# Nanobody mutations at a DUF3558 domain surface

The surface covered here is a stretch of mostly β-strands and adjoining loops, mixing acidic, small polar and hydrophobic side chains. It belongs to a DUF3558 domain-containing protein from Amycolatopsis, and the binder is a 118-residue nanobody.

Target: MDPCALLGPGDRSSAGLNVLGVPKEINGARACDWTVPATFGVTITVDERHGLRDLEIERKTATKTKVGDRDALKVSDKKAADGTCAVLLGMGEKASVQIDVSNTNFTDTPLACERAVTVAGLAEPKLP

Starting nanobody: QVQLVETGGGLVQAGGSLRLSCATSGFTSPPIEWGWYRQAPGKERELVASISQTGIRYYADSVKGRFTISRDNAKNTISLEMNSLKPDDTAVYYCNIDLWGSDDDDNWGQGTQVTVSS

Modelled complex:
């Protein structure tokens, strides 16, 4: 699955990502990087070998949520308050999608989480 | 330029422990994910453990339960605590970092040798 195909042109406009995605590899998984200069970055990583149960997450950083009908986890370190947030989506028991957002000024963690949830909502309908 | 310096390797008996450290500096882009990799002679470099900026961790099956990755934001360091070491853990260990808007394939340090004797 191509992570750069998860956000179409309309999706990128809706998410404030008026840039083309750049494919990359993170931990052997395919990923796509959308970086808006001096503003924020989004990475979508599609791991076809590891489900949510294969990841270790501190409970105090994770909030259960939904993206559409799909169970999801929102992950942020509220104590660090470093302008980063992740949303994790399961794709069955053995695969997952990780959406990471970082504000370039390293502040406003609530905004990073809003951006991560927005991107997850745009990408999720394209997942099996 | 990103600087990566691995330390803490050495010779240890099977069943022993080591703690690796990776000092990082020189970022021009925010980090996405930090990783420890290893390469044994004649083998490909493999991911051992990773940690994301938000603290999401992954471990290879071969080290799960024995190795712990951690990150110290104040010092820009990541560590790998290695317990119950086995001869099969013998390798050069490398840290790496993935950054937004950059190709991270060229961000490798010299590595640190870990040798586990039986």
């Amino acid at each position: 699955m191509d992570p750069c195909a998860l956000l179409g042109p309309g999706d990128r406009s809706s998410a404030g990502l008026n840039v083309l995605g750049v494919p990359k590899e993170i931990n052997g998984a395919r990923a796509c990087d959308w970086t808006v200069p001096a503003t924020f970055g989004v990475t979508i990583t599609v791991d076809e070998r590891h489900g949510l149960r294969d990841l270790e997450i501190e409970r105090k950083t994770a909030t259960k949520t939904k993206v559409g009908d799909r169970d999801a986890l929102k992950v942020s370190d509220k104590k660090a308050a470093d302008g980063t947030c992740a949303v994790l989506l399961g794709m069955g028991e053995k695969a997952s999608v990780q959406i990471d957002v970082s504000n370039t000024n390293f502040t406003d963690t609530p905004l990073a989480c809003e951006r991560a949830v927005t991107v997850a909502g745009l990408a999720e309908p394209k997942l099996p | 330029q990103v600087q990566l310096v691995e330390t803490g390797g050495g010779l240890v008996q099977a069943g022993g422990s080591l703690r690796l450290s990776c000092a990082t500096s020189g970022f021009t882009s925010p980090p996405i994910e930090w990783g420890w990799y290893r390469q044994a002679p004649g083998k490909e470099r493999e991911l051992v453990a990773s940690i994301s900026q938000t603290g999401i961790r992954y471990y290879a099956d071969s080290v799960k339960g024995r190795f712990t990755i951690s990150r110290d934001n104040a010092k820009n360091t990541i560590s790998l605590e290695m317990n119950s070491l086995k001869p099969d853990d013998t390798a050069v260990y490398y840290c790496n970092i993935d950054l937004w808007g950059s190709d991270d394939d060229d961000n490798w340090g010299q590595g640190t040798q870990v040798t586990v004797s039986s």

All structures and outcomes are computed, with each modelled interface evaluated and nothing measured. Numbering is sequential along each chain and follows no antibody scheme. Each mutant is built from and compared with the baseline, the best design so far.

## p.Arg57Tyr/p.Tyr59Phe/p.Gly101Arg

What do these CDR2 and CDR3 mutations do?

Prediction: The mutant is expected to be a weaker binder. Tyr57 keeps the backbone bond to target Glu56 and adds a hydrogen bond to target Glu58. Phe59 still rests on Glu56, and Arg101 reaches target Thr35. Binder Tyr58 loses its hydrogen bond to target His50, but the contacts do not clearly explain the decline.

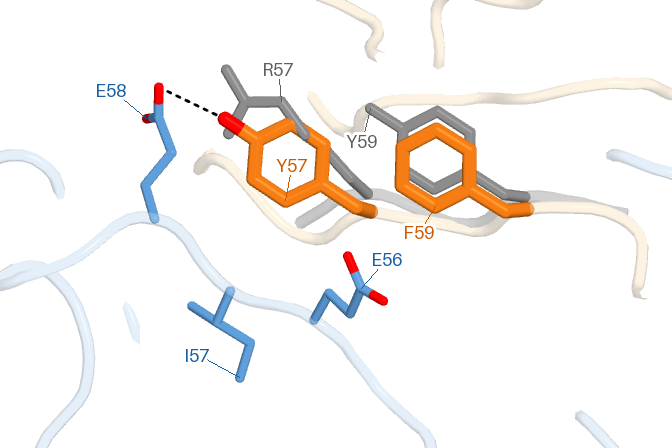
p.Arg57Tyr/p.Tyr59Phe near target Glu56, Ile57 and Glu58, with old side chains gray, new ones orange and target residues blue. Here and below, any dashes link polar atoms that lie close in one sampled model; the text follows the consensus of the predictions, so the two can differ.

## p.Arg57Lys/p.Tyr58Asp/p.Leu99Gln

How does this more polar set fare?

Prediction: It comes out far behind, with no reliable placement on the target. Binder Tyr58 had packed against and hydrogen-bonded to target His50. Aspartate may be too short for this, and unwelcome in an acidic neighbourhood.

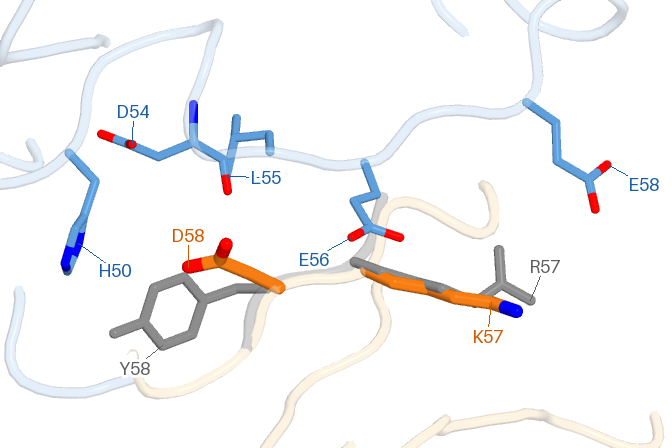
p.Arg57Lys/p.Tyr58Asp laid onto the baseline pose, near target His50, Leu55 and Glu56.

## p.Pro30Lys/p.Ser52Asn/p.Gln53Arg/p.Ile56Thr

What follows from changing CDR1 and CDR2 together?

Prediction: A much weaker binder is expected, and its position is uncertain. Binder Ile56 had nestled among target Leu55, Ile57, Val75 and Leu88, a greasy patch that threonine probably suits poorly. The baseline contacts of Pro30 with target Phe106 and Gln53 with target Asp82 are also at stake.

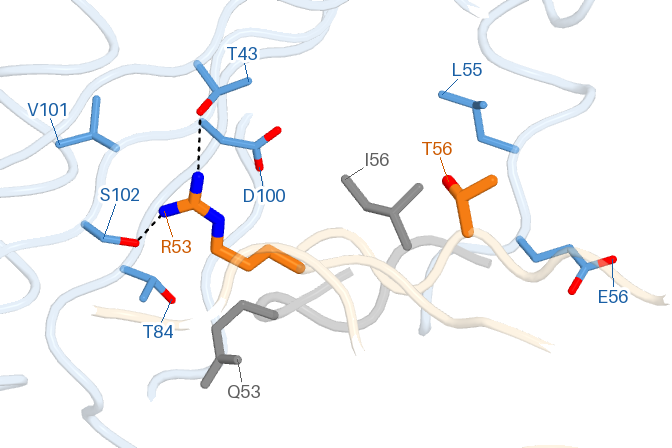
p.Ile56Thr/p.Gln53Arg with target Leu55, Glu56, Thr84 and Asp100.

## p.Tyr59Glu

What does a single acid in CDR2 do?

Prediction: The mutant falls far behind and cannot be docked convincingly. Binder Tyr59 had lain against target Glu56. Losing that ring and setting like charges side by side is a plausible cause.

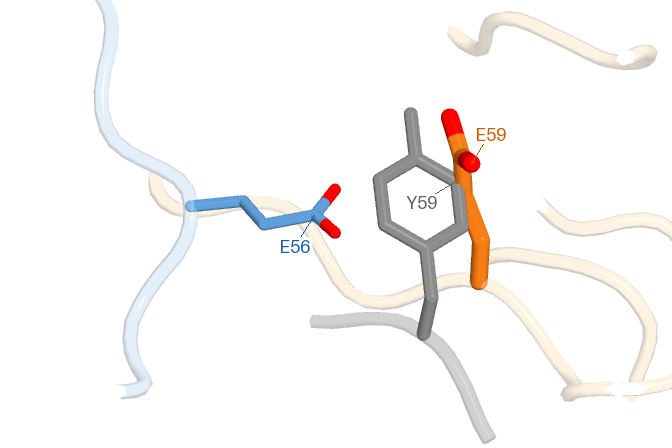
p.Tyr59Glu beside target Glu56.

## p.Ile56Glu/p.Tyr59Arg/p.Asp98Asn/p.Asp104Ile

How does redistributing charge across CDR2 and CDR3 play out?

Prediction: This is expected to be a far weaker binder, without a dependable binding mode. The two binder aspartates had only grazed the target. Likelier causes are a charge on the hydrophobic patch that held Ile56 and the loss of the Tyr59 ring.

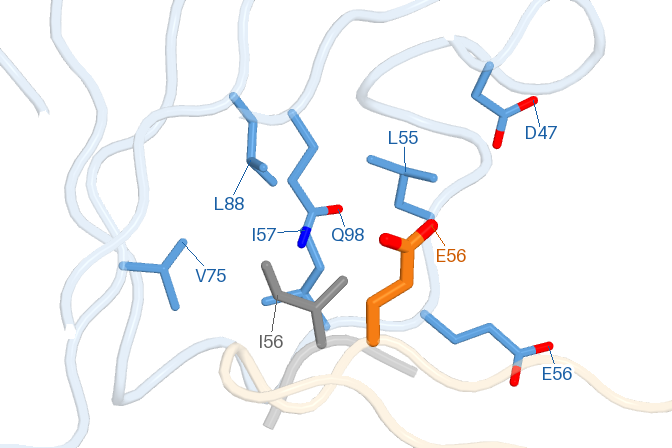
p.Ile56Glu among target Leu55, Ile57, Val75 and Leu88.

## p.Ile56Thr/p.Arg57Asp/p.Asp98Asn/p.Gly101Ala

Where does this combination land?

Prediction: It lands far behind, with no trustworthy modelled complex. Binder position 56 again turns polar, and Asp57 would sit near target Glu56 and Glu58. Alanine might also disturb the backbone bond from binder Gly101 to target Asp33.

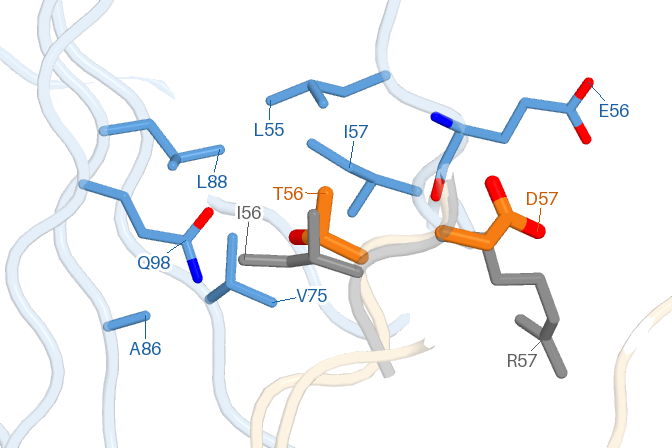
p.Ile56Thr/p.Arg57Asp laid onto the baseline pose, near target Leu55, Glu56, Ile57 and Val75.

## p.Leu99Tyr

What does an aromatic ring at this CDR3 position do?

Prediction: The mutant is expected to be a stronger binder and becomes the baseline. Tyr99 keeps leucine's backbone bond to target Lys24 and adds no contact itself. Binder Ile32 now meets target Asp100, binder Asp98 meets target Ile26, and binder Ser102 gains a hydrogen bond to Lys24, suggesting an indirect effect on loop seating.

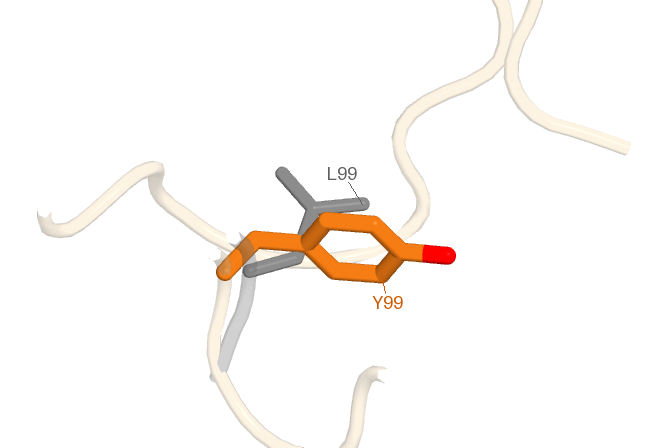
p.Leu99Tyr, with no target residue close enough to be drawn.

## p.Asp104Ser

Does removing this CDR3 charge matter?

Prediction: The mutant comes out about level, so the baseline stays. Either side chain only brushes target Glu25, which probably explains the indifference.

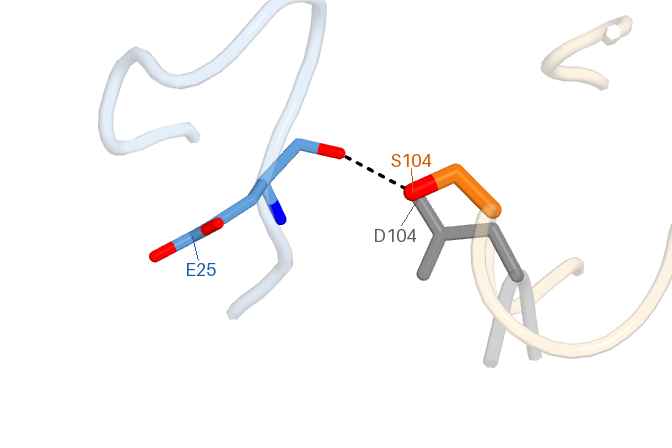
p.Asp104Ser near target Glu25.

## p.Pro30Tyr/p.Ile32Trp/p.Trp100Asp

What happens when CDR1 gains rings and CDR3 loses one?

Prediction: It comes out far behind, and the model finds no convincing fit. Binder Trp100 had spread across target Asp33, Gly41 to Thr43 and Asp100 to Ser102. Aspartate cannot cover that surface and may be repelled by its acids, while the CDR1 rings could add crowding.

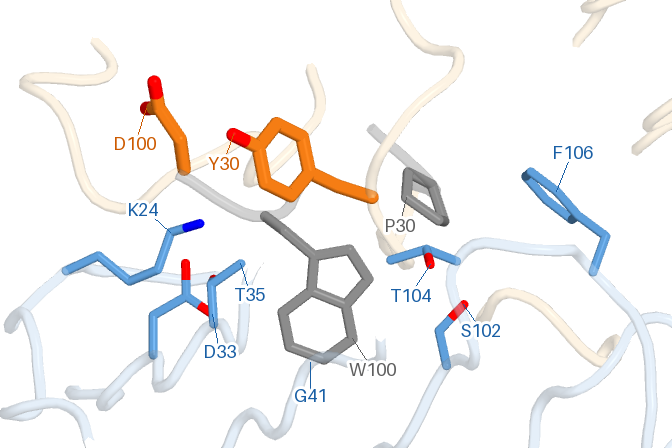
p.Trp100Asp/p.Pro30Tyr laid onto the baseline pose, near target Asp33, Gly41, Ser102 and Phe106.

## p.Gln53Ser/p.Tyr58Phe/p.Tyr99Leu/p.Ser102Val

What is the effect of trimming these polar groups?

Prediction: Expected binding is essentially unchanged, and the baseline stays. Ser53 and Phe58 give up hydrogen bonds to target Asp82 and His50, though Phe58 still lies against the histidine. Leu99 and Val102 bond to target Lys24 through their backbones. The lost bonds appear dispensable, unless the mutations offset one another.

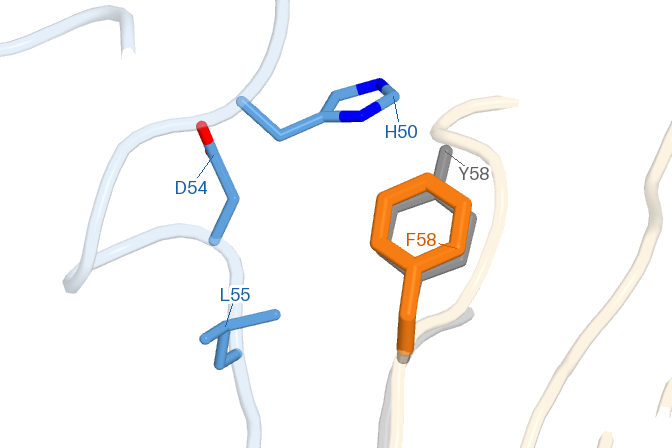
p.Tyr58Phe with target His50, Asp54 and Leu55.

## p.Glu33Ser/p.Gln53Ala/p.Arg57Ser/p.Gly101Ser

How do small residues in all three CDRs fare?

Prediction: A much weaker binder is expected. Ser33 keeps the hydrogen bond to target Asn27 but leaves Ile26, and Ala53 withdraws from target Asp82 and Thr84. Ser57 retains its backbone bond, while Ser101 loses the one to target Asp33. The losses may add up.

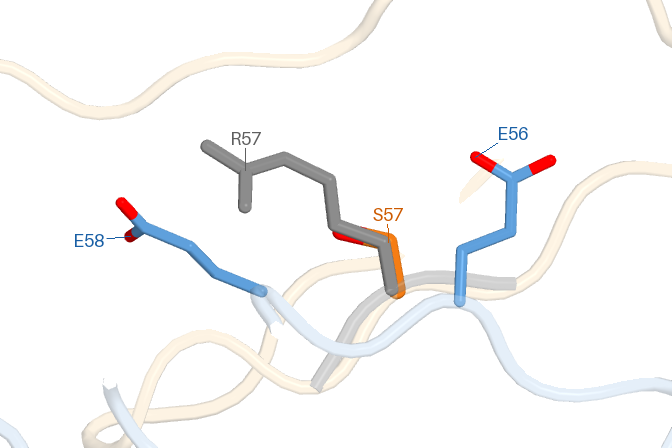
p.Arg57Ser near target Glu56 and Glu58.

## p.Ile32Val/p.Trp100Phe/p.Ser102Val

What does this set of hydrophobic side chains do?

Prediction: It comes out ahead and becomes the baseline. Phe100 covers most of tryptophan's footprint, Val32 shifts from target Ile26 to Thr43, and Val102 holds target Lys24 through its backbone. Binder Gly101 gains a backbone bond to target Thr35, so the smaller ring may let CDR3 settle closer.

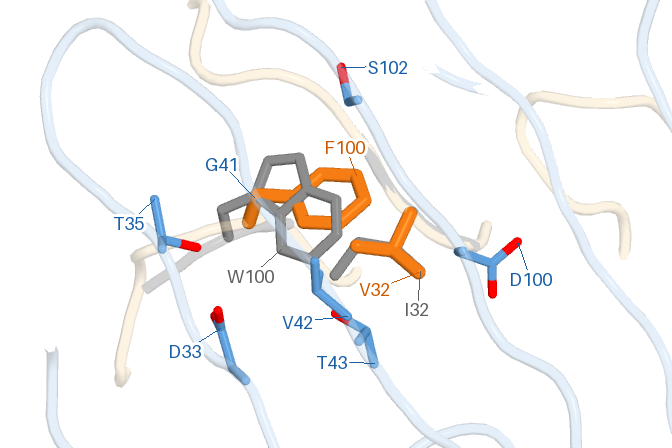
p.Trp100Phe/p.Ile32Val with target Thr35, Gly41, Thr43 and Asp100.

## p.Glu33Arg/p.Tyr59Ile/p.Gly101Asp

How does a CDR1 charge reversal fare alongside two other mutations?

Prediction: The mutant falls far behind. Arg33 replaces a like-charge pairing with a salt bridge to target Asp100, but Ile59 nearly loses touch with target Glu56. Asp101 drops the backbone bond to target Thr35 and brings an acid near target Asp33. These costs may outweigh the bridge.

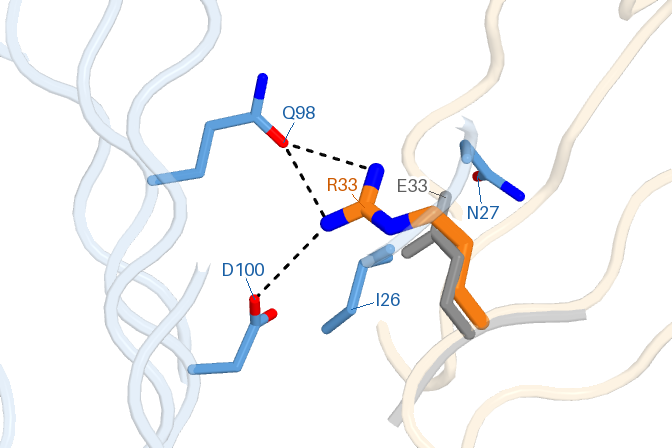
p.Glu33Arg with target Ile26, Asn27, Gln98 and Asp100.

## p.Pro30Arg/p.Glu33Ser/p.Gly55Asn

What do these polar CDR1 and CDR2 residues bring?

Prediction: A stronger binder is expected, and all three mutations carry forward. Arg30 keeps proline's contact with target Phe106 and adds hydrogen bonds to target Ser102 and the Asp82 backbone. Ser33 still bonds to target Asn27 while removing an acid near target Asp100. Asn55 hardly makes contact, so the CDR1 changes seem the likelier contributors.

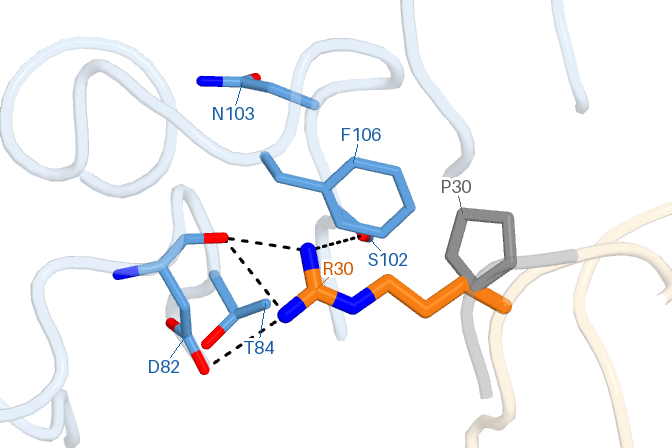
p.Pro30Arg with target Asp82, Ser102, Asn103 and Phe106.

## p.Ser33Asn/p.Ile56Val/p.Arg57Ala

What comes of lengthening one side chain and shortening two?

Prediction: It comes out far behind. Asn33 keeps the bond to target Asn27, Val56 touches the same hydrophobic residues, and Ala57 keeps its backbone bond. Binder Arg30 leaves target Phe106, and binder Thr54 leaves target Val75. Looser packing is possible, but the contacts hardly explain so large a drop.

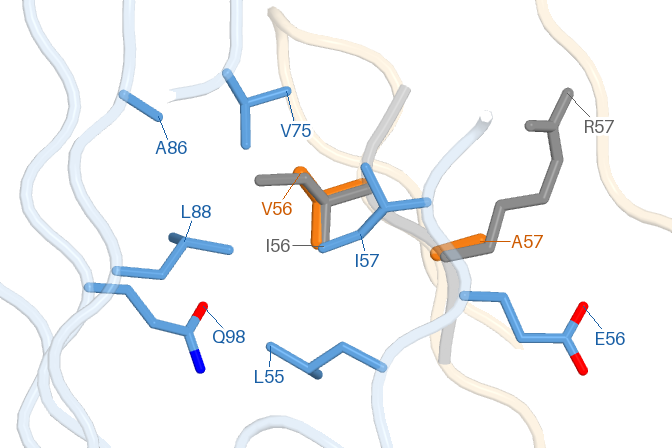
p.Ile56Val/p.Arg57Ala with target Leu55, Glu56, Ile57, Val75 and Leu88.

## p.Tyr58Arg/p.Asp98Ser/p.Tyr99Ser/p.Phe100Tyr

How does a CDR2 arginine fare with a reworked CDR3?

Prediction: The mutant is expected to be a stronger binder and is kept. Arg58 trades tyrosine's hydrogen bond to target His50 for a salt bridge with Asp47 and a hydrogen bond to Gln98, while lying along His50 and Leu55. Tyr100 adds target Thr43 to the ring's footprint. Ser98 and Ser99 preserve contacts with target Ile26 and Lys24. The salt bridge plausibly helps, though no mutant isolates it.

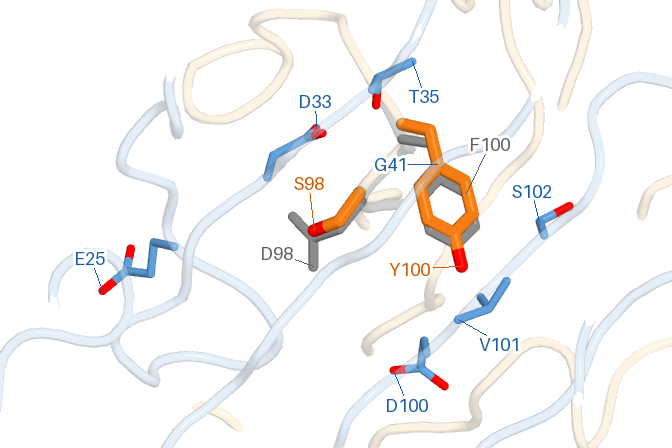
p.Phe100Tyr/p.Asp98Ser with target Glu25, Asp33, Gly41, Asp100 and Ser102.

## The resulting design

This last mutant is the best overall, far ahead of the start in the prediction and with a confidently modelled interface. It carries p.Pro30Arg/p.Ile32Val/p.Glu33Ser/p.Gly55Asn/p.Tyr58Arg/p.Asp98Ser/p.Leu99Ser/p.Trp100Tyr/p.Ser102Val.

Final nanobody: QVQLVETGGGLVQAGGSLRLSCATSGFTSRPVSWGWYRQAPGKERELVASISQTNIRRYADSVKGRFTISRDNAKNTISLEMNSLKPDDTAVYYCNISSYGVDDDDNWGQGTQVTVSS

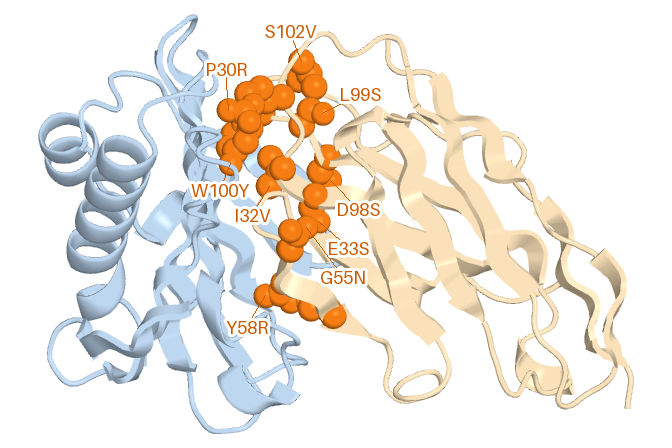
The whole final complex, target pale blue and binder pale orange, with side chains that differ from the start as orange spheres.

## What this target wants

The predictions favor two packing anchors on the binder: isoleucine at 56, against target Leu55, Ile57, Val75 and Leu88, and an aromatic ring at 100, over target Gly41 to Thr43. Around them, they favor arginines at 30 and 58, reaching target Asp82 and Asp47, and a small hydrogen-bonding residue at 33 for target Asn27. Binder Arg57, Tyr59 and Gly101 are best retained, since every mutant altering them comes out behind. Binder positions 99 and 102 bond through the backbone and accept varied side chains.

The predictions argue against polar or shorter residues at binder position 56 and new acids at 56 to 59, 100 or 101. Only the acid at 59 is tested alone, so the other warnings are inferences from combined mutations.